# Pairing a minibinder with a strand of a GYD domain

A binder that meets a protein along a β-strand has to satisfy the strand's backbone hydrogen bonds while accommodating side chains that point to opposite faces. On this GYD domain-containing protein from a Rhodospirillaceae bacterium, the site mixed methionine, tryptophan and aliphatic groups with nearby carboxylates.

Target sequence: MSISMNWLEFGDIATLDECLDEAEHALNRMGLSLLSRTASAAWAEAPNVDELYTVYCLADSQILVVVGAGPDLDNVDATVVSILDSFGGGTSGKN

Starting minibinder, 86 residues: NRRRRKLRIRIDKNDDGDTYTIDIEQYDENGNLVRKKIDTVTVEDGTSVKVTYIVRSGDLIIIVIIILKKKKGTIFITLIIHIIRN

Predicted starting complex, target first:
């Protein structure tokens, strides 16, 4: 079992609800199947594989955390990075 | 340029069937490996083991708690992550 956790430390953070909405959109854009939304996290799985992903929105700490778990560390890590890249109009200029 | 940091964790069952290797790697914002820790834990059927790692990244303290519980030959892995800005 392999886990990748990436986090982003920054100044500008949306409200908790806005962060969670964008997290769900990022997970959807990756083609992941949404499972649930808790008070501070959005959860999804990859279809047909044993992969689980979560995006934590820690607004009071100004931290966005993406965690992935699955059998192949390189695949999980690449997916976690892509979720972060899909999030919030990063350096790609995507929004 | 947004500052991204990474923690990678592998939890592998060893060939003896009762021990697990936990490999934790910390990467800086440039993708460089800055810390690696490997532990081996024994988890017998009907028991649980808790392992705690404290990871420092800038002014953050990241506490990773891994609980391995074995019941009727099945391993249950719980990961708890606390992030504290200090």
């Amino acid at each position: 079992m392999s886990i990748s956790m990436n986090w982003l430390e920054f100044g500008d953070i949306a409200t908790l609800d806005e962060c969670l909405d964008e997290a769900e959109h990022a997970l959807n854009r990756m083609g992941l199947s949404l499972l649930s939304r808790t008070a501070s996290a959005a959860w999804a799985e990859a279809p047909n594989v044993d992969e689980l992903y979560t995006v934590y929105c820690l607004a009071d700490s100004q931290i966005l955390v993406v965690v992935g778990a699955g059998p192949d560390l390189d695949n999980v890590d690449a997916t976690v990075v892509s979720i972060l890249d899909s999030f919030g109009g990063g350096t790609s200029g995507k929004n | 340029n947004r500052r991204r940091r990474k923690l990678r964790i592998r939890i592998d069952k060893n060939d003896d069937g009762d021990t697990y290797t936990i490999d934790i790697e910390q990467y800086d914002e440039n993708g460089n490996l800055v810390r690696k820790k490997i532990d081996t834990v024994t988890v017998e059927d009907g028991t649980s083991v808790k392992v705690t790692y404290i990871v420092r990244s800038g002014d953050l303290i990241i506490i990773v708690i891994i609980i391995l519980k074995k019941k009727k030959g099945t391993i249950f892995i719980t990961l708890i992550i606390h992030i504290i800005r200090n």

All structures and binding outcomes here were computed by a model, and none was measured experimentally. Initially, the binder's first strand paired with target Met1, Ile3, Met5 and Trp7. Each design was made from, and compared with, the best one so far, called the template.

## Arg2 to Gln and Leu7 to Ile

Binder Arg2 touched target Leu8 and hydrogen-bonded to the Gly88 backbone, while binder Leu7 paired with target Met5 and lay against Met5 and Trp7. Replacing both left predicted binding about level, and the template stayed. Gln2 retained only Leu8. Ile7 kept the backbone bond and Trp7, and binder Ile62 now reached Met5, perhaps compensating.

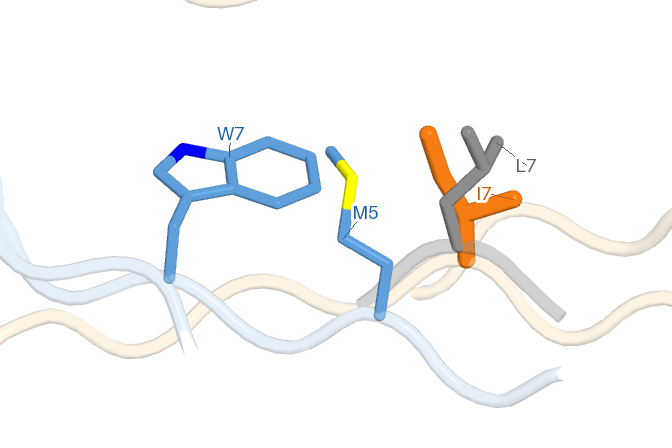
Leu7 to Ile beside Met5 and Trp7, with the old side chain gray, the new one orange and target residues blue. The close-ups each come from a single predicted structure, whose polar contacts are dashed; the description keeps to bonds found in a majority of the models.

## Leu60 to Val

Binder Leu60 rested against target Ile63. With valine there, computed binding hardly moved, and the template was kept. The shorter side chain still reached Ile63, so leucine's extra length seemed dispensable.

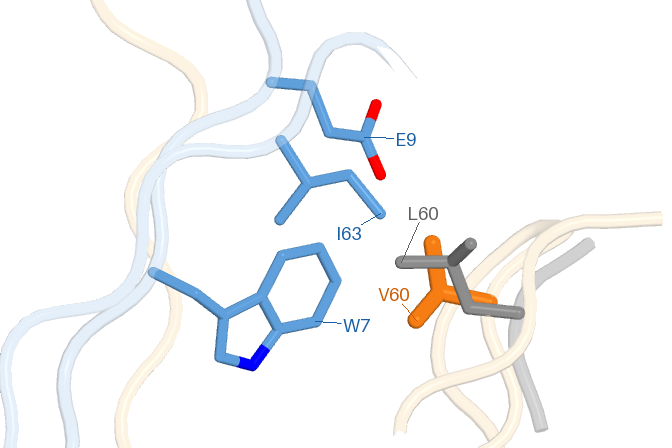
Leu60 to Val, with target Trp7, Glu9 and Ile63.

## Leu79 to Phe

Binder Leu79 contacted target Ile3. Phenylalanine brought no appreciable predicted gain and was not retained. Its ring touched Met1 as well as Ile3, but that broader coverage apparently added little.

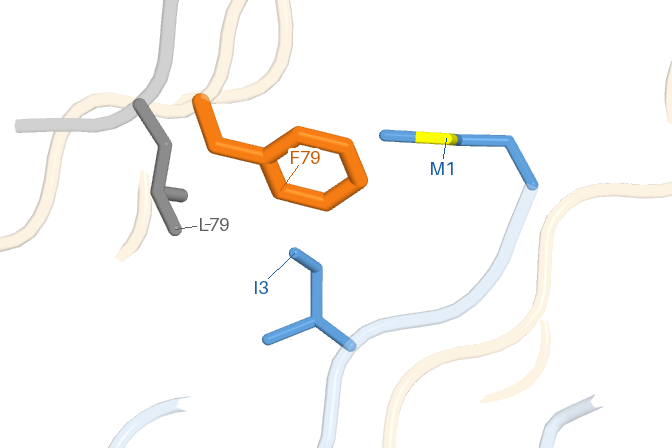
Leu79 to Phe, with target Met1 and Ile3.

## Leu60 to Glu

A carboxylate next replaced the binder leucine adjoining target Ile63. Predicted binding was essentially unchanged, as was the template. Glu60 only grazed target Trp7 and Ile63, suggesting a peripheral position where charge could escape burial.

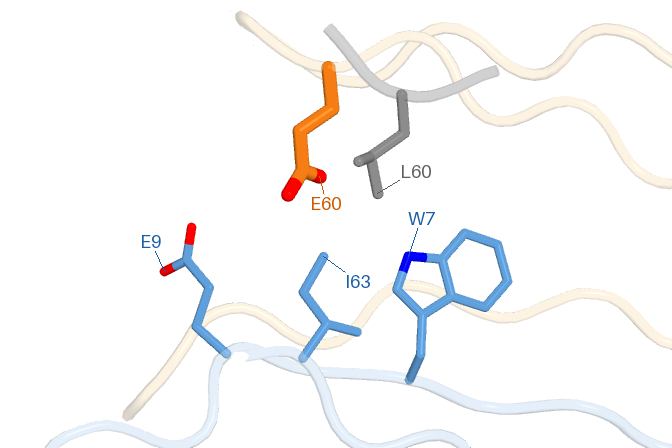
Leu60 to Glu, with target Trp7, Glu9 and Ile63.

## Arg3 to Tyr and Arg85 to Lys

Binder Arg3 brushed target Trp7, Leu8 and Glu9, and binder Arg85 hydrogen-bonded to the target's Ser61 backbone. The pair made no clear difference to computed binding and was set aside. Tyr3 remained just as loosely engaged, while Lys85, also a cationic donor, preserved the bond.

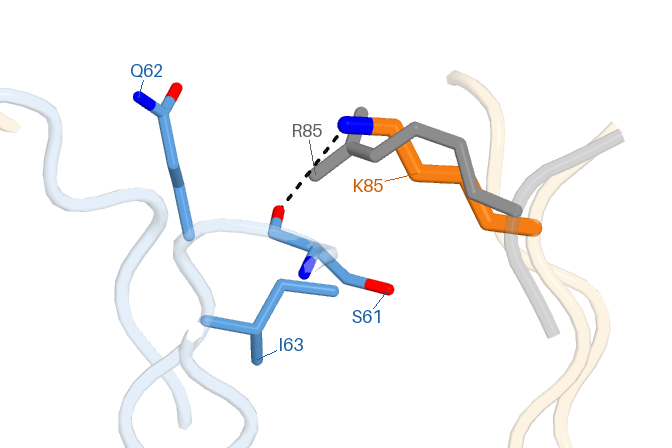
Arg85 to Lys, with target Ser61, Gln62 and Ile63.

## Lys50 to Ser

Binder Lys50, in the fourth strand, had no persistent target contact. Predicted binding held steady with serine, and the template stood. Ser50 likewise stayed clear of the target.

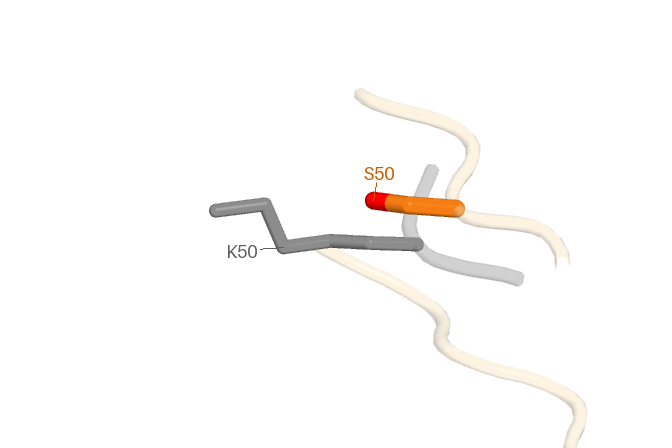
Lys50 to Ser, with no target residue near enough to draw.

## Ile38 to Thr

Binder Ile38, in the third strand, also lay away from the interface. Threonine proved neutral for computed binding and was not adopted. It kept the β-branched shape and found no target partner.

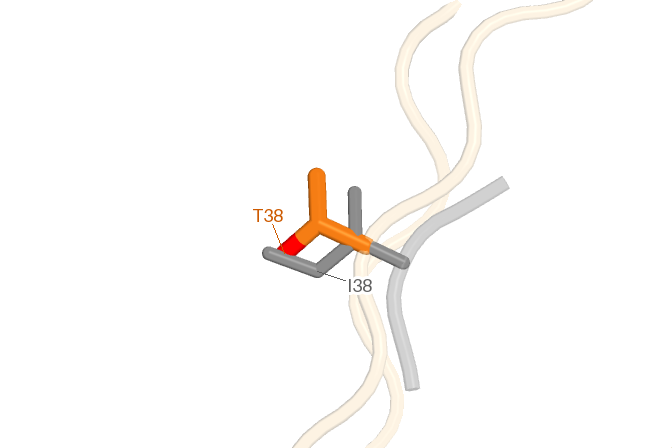
Ile38 to Thr, with no target residue close enough to show.

## Arg5 to Gly and Ile81 to Phe

Binder Arg5 paired with the target's Trp7 backbone, leaned on that residue and formed a salt bridge with Glu9. Binder Ile81 touched target Met5. Together the replacements produced a large predicted gain, and this design became the template.

Gly5 kept only the backbone bond, while Phe81 reached target Val67 as well as Met5. Binder Arg3 gained a backbone bond to Glu9, and binder Arg8 a salt bridge to Asp77. The ring may have filled hydrophobic space and glycine may have eased crowding, but this design could not separate the two.

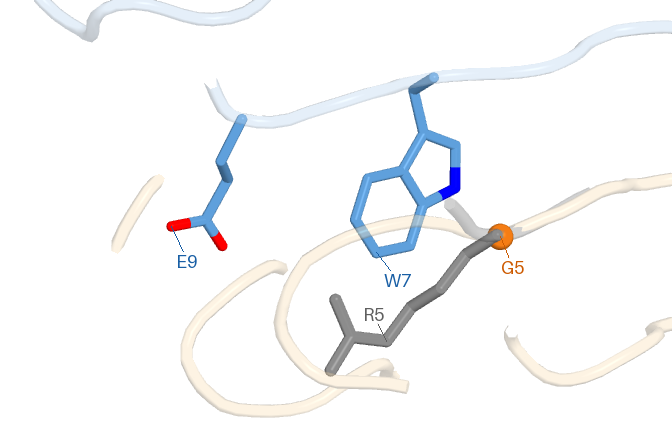
Arg5 to Gly, with target Trp7 and Glu9.

## Arg4 to Glu and Leu7 to Ala

Binder Arg4 touched target Leu8 and Leu84 and formed a salt bridge with Asp85, while binder Leu7 paired with and covered Met5. Computed binding went down sharply, and both replacements were dropped. Glu4 kept only Leu8, Ala7 still touched Met5 along with Trp7, and binder Arg8 lost its bridges to Asp74 and Asp77. Either charge reversal near an acidic helix or lost hydrophobic bulk could have been responsible.

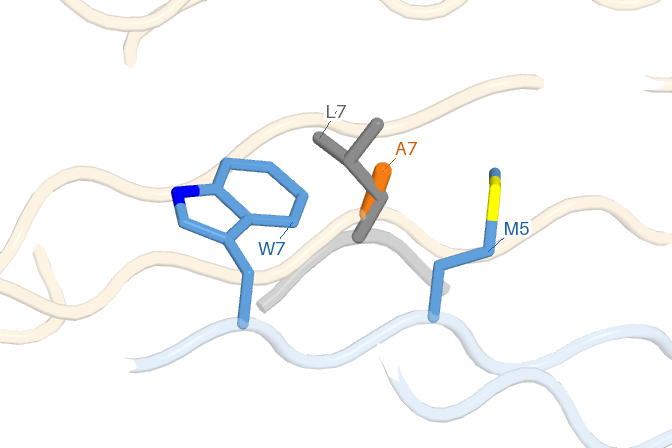
Leu7 to Ala, with target Met5 and Trp7.

## Leu7 to Ala

This design changed only binder Leu7, the partner of target Met5. Alanine was predicted to diminish binding greatly, so leucine stayed. The backbone bond survived and Ala7 touched Trp7, but side-chain contact with Met5 disappeared, as did that of binder Ile83. A methyl group was probably too small for this space. The preceding loss therefore did not establish any harm from Glu4.

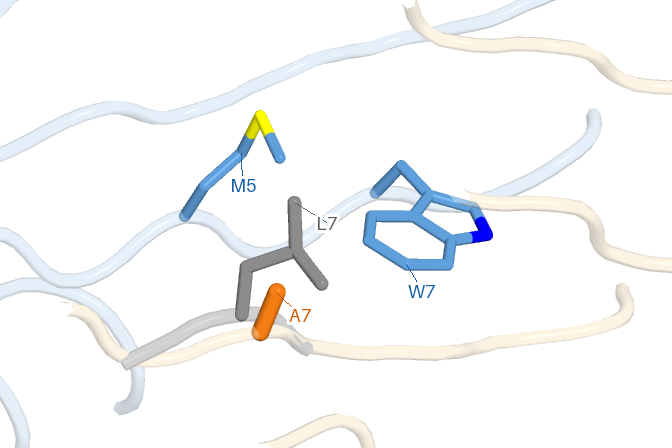
Leu7 to Ala, shown against target Met5 and Trp7.

## Ile83 to Leu

Binder Ile83 sat among target Met5, Leu58 and Val65. Its isomer left computed binding much the same and was not carried forward. Leu83 exchanged Val65 for Ile63, apparently an even trade of aliphatic surface.

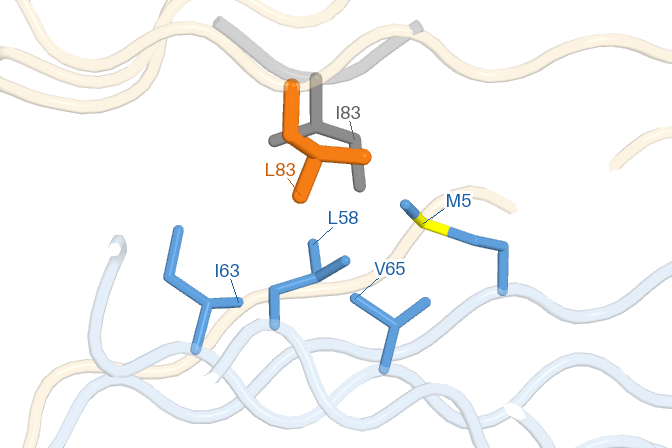
Ile83 to Leu, with target Met5, Leu58, Ile63 and Val65.

## Lys6 to Tyr

Binder Lys6 lay against target Asn6 and formed a salt bridge with Asp77. Tyrosine was predicted to boost binding and entered the template. Tyr6 touched only Asn6, but binder Arg3 took over the Asp77 bridge and hydrogen-bonded to Asn6. Arg3 gave up its backbone bond to Glu9, and binder Arg4 its Asp85 bridge. The benefit may have come from this rearrangement more than from the ring's own contact.

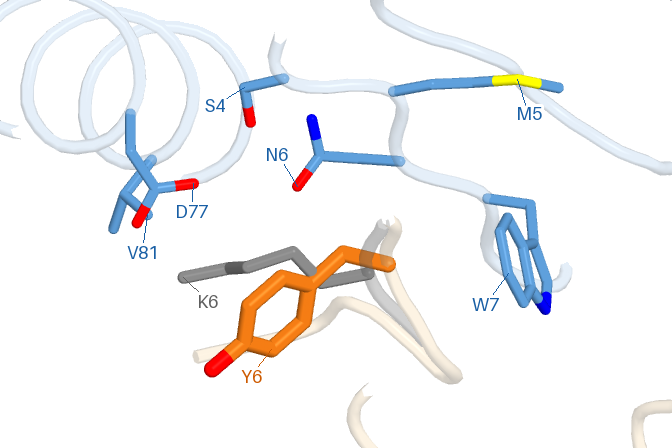
Lys6 to Tyr, with target residues including Asn6, Asp77 and Val81.

## Tyr6 to Lys and Lys50 to Ser

Binder Tyr6 contacted target Asn6, whereas binder Lys50 had no lasting partner. The two replacements gave a predicted loss, leaving the template in place. Lys6 reclaimed Asp77, and binder Arg3 left Asn6 and Asp77 for Glu9. Since Ser50 made no contact and had been neutral earlier, position 6 was the likelier cause.

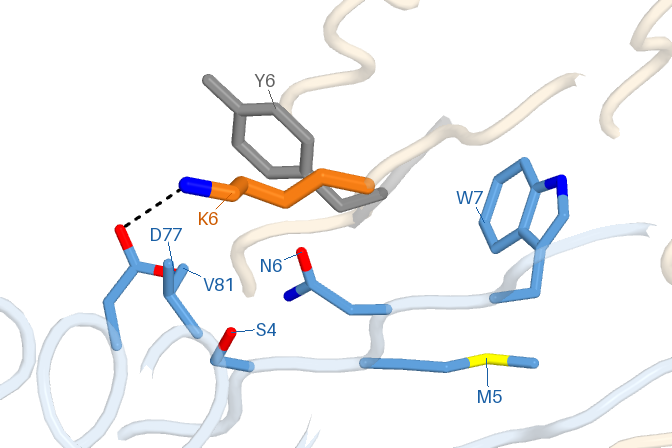
Tyr6 to Lys, with target residues including Asn6, Asp77 and Val81.

## Ile22 to Val

Binder Ile22, in the second strand, made no sustained target contact. Computed binding went up with valine, which joined the template. Val22 did not reach the target either, although binder Val55 replaced Ser57 against Trp7 and binder Leu79 met Val67. The binder's core may have settled differently, but the contacts offered no direct explanation.

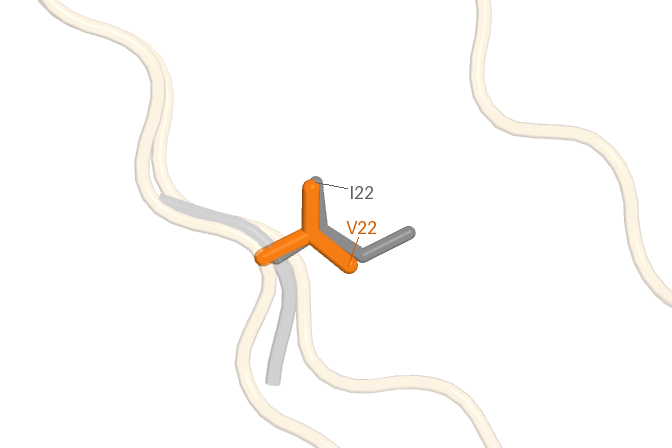
Ile22 to Val, with no target residue near enough to appear.

## Phe81 to Ile

Binder Phe81 now spanned target Met5, Tyr56 and Val65. Restoring isoleucine lowered predicted binding, so phenylalanine remained. Ile81 reached only Met5, suggesting that the ring's reach across the hydrophobic sheet mattered. This isolated a contribution from Phe81, without showing that it explained the whole earlier gain.

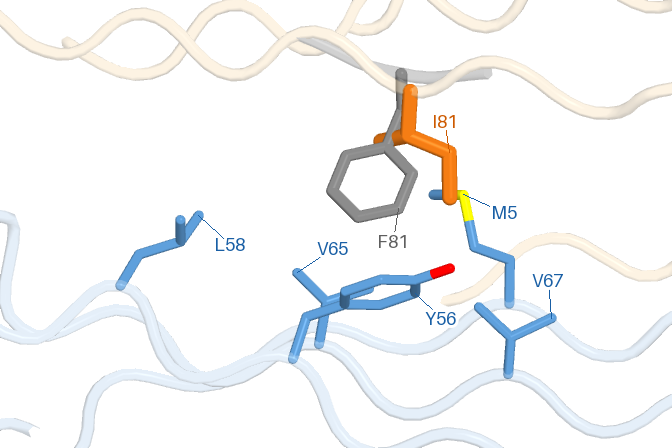
Phe81 to Ile, with target Met5, Tyr56, Leu58, Val65 and Val67.

## Leu7 to Asn

In this template, binder Leu7 paired with target Met5 and touched both Met5 and Trp7. A large predicted loss followed with asparagine, which was discarded. Asn7 held Met5 but lost Trp7, and binder Arg3 released Asn6 and Asp77. Together with the isoleucine and alanine designs, this suggested a need for both bulk and nonpolar character.

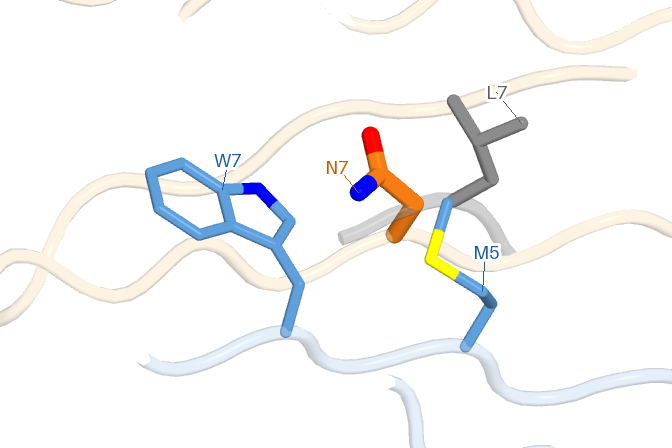
Leu7 to Asn, with target Met5 and Trp7.

## Gly5 to Glu

Binder Gly5 contributed a backbone hydrogen bond to target Trp7. Computed binding fell steeply with glutamate, and the template was unchanged. Glu5 touched Trp7 but lost the backbone bond. Arginine had maintained that bond, so bulk alone was an unlikely explanation, and repulsion from target Glu9 may have disturbed the pairing.

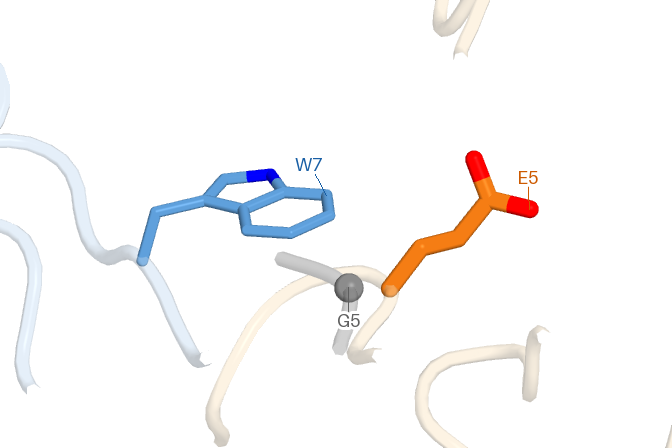
Gly5 to Glu, with target Trp7.

## What this target wants from a binder

The best design carried Arg5 to Gly, Lys6 to Tyr, Ile22 to Val and Ile81 to Phe. Its interface was modelled with confidence, and its predicted binding far exceeded the starting design's.

Final sequence: NRRRGYLRIRIDKNDDGDTYTVDIEQYDENGNLVRKKIDTVTVEDGTSVKVTYIVRSGDLIIIVIIILKKKKGTIFITLIFHIIRN

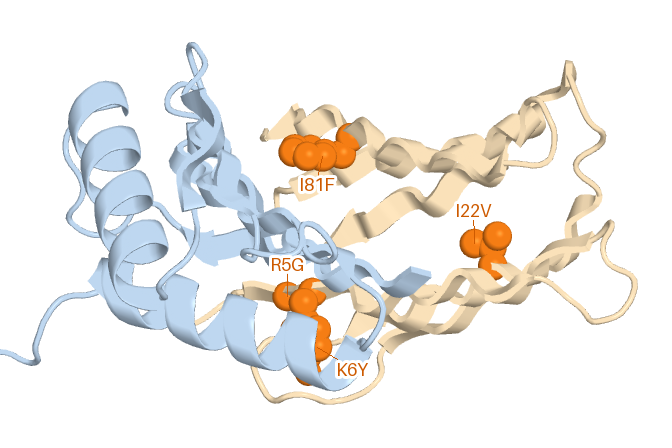
The whole final complex, with the target pale blue, the binder pale orange and side chains that differ from the start as orange spheres.

The predictions favored a continuous strand pairing, with binder positions 5, 7, 9 and 11 bonded to target Trp7, Met5, Ile3 and Met1. On the hydrophobic face, they favored leucine or probably isoleucine at binder position 7, phenylalanine at 81 over target Met5, Tyr56 and Val65, and either leucine or isoleucine at 83. Glycine suited position 5, though its advantage over arginine was never isolated.

On the acidic side, the favored arrangement put binder Tyr6 beside target Asn6, with binder Arg3 bridging to Asp77 and Arg8 to Asp74 and Asp77. Valine at binder position 22 was preferred for unclear reasons, while positions 38, 50, 60, 79 and 85 tolerated the replacements tried. The predictions argued most strongly against a small or polar side chain at binder position 7 and a carboxylate at position 5.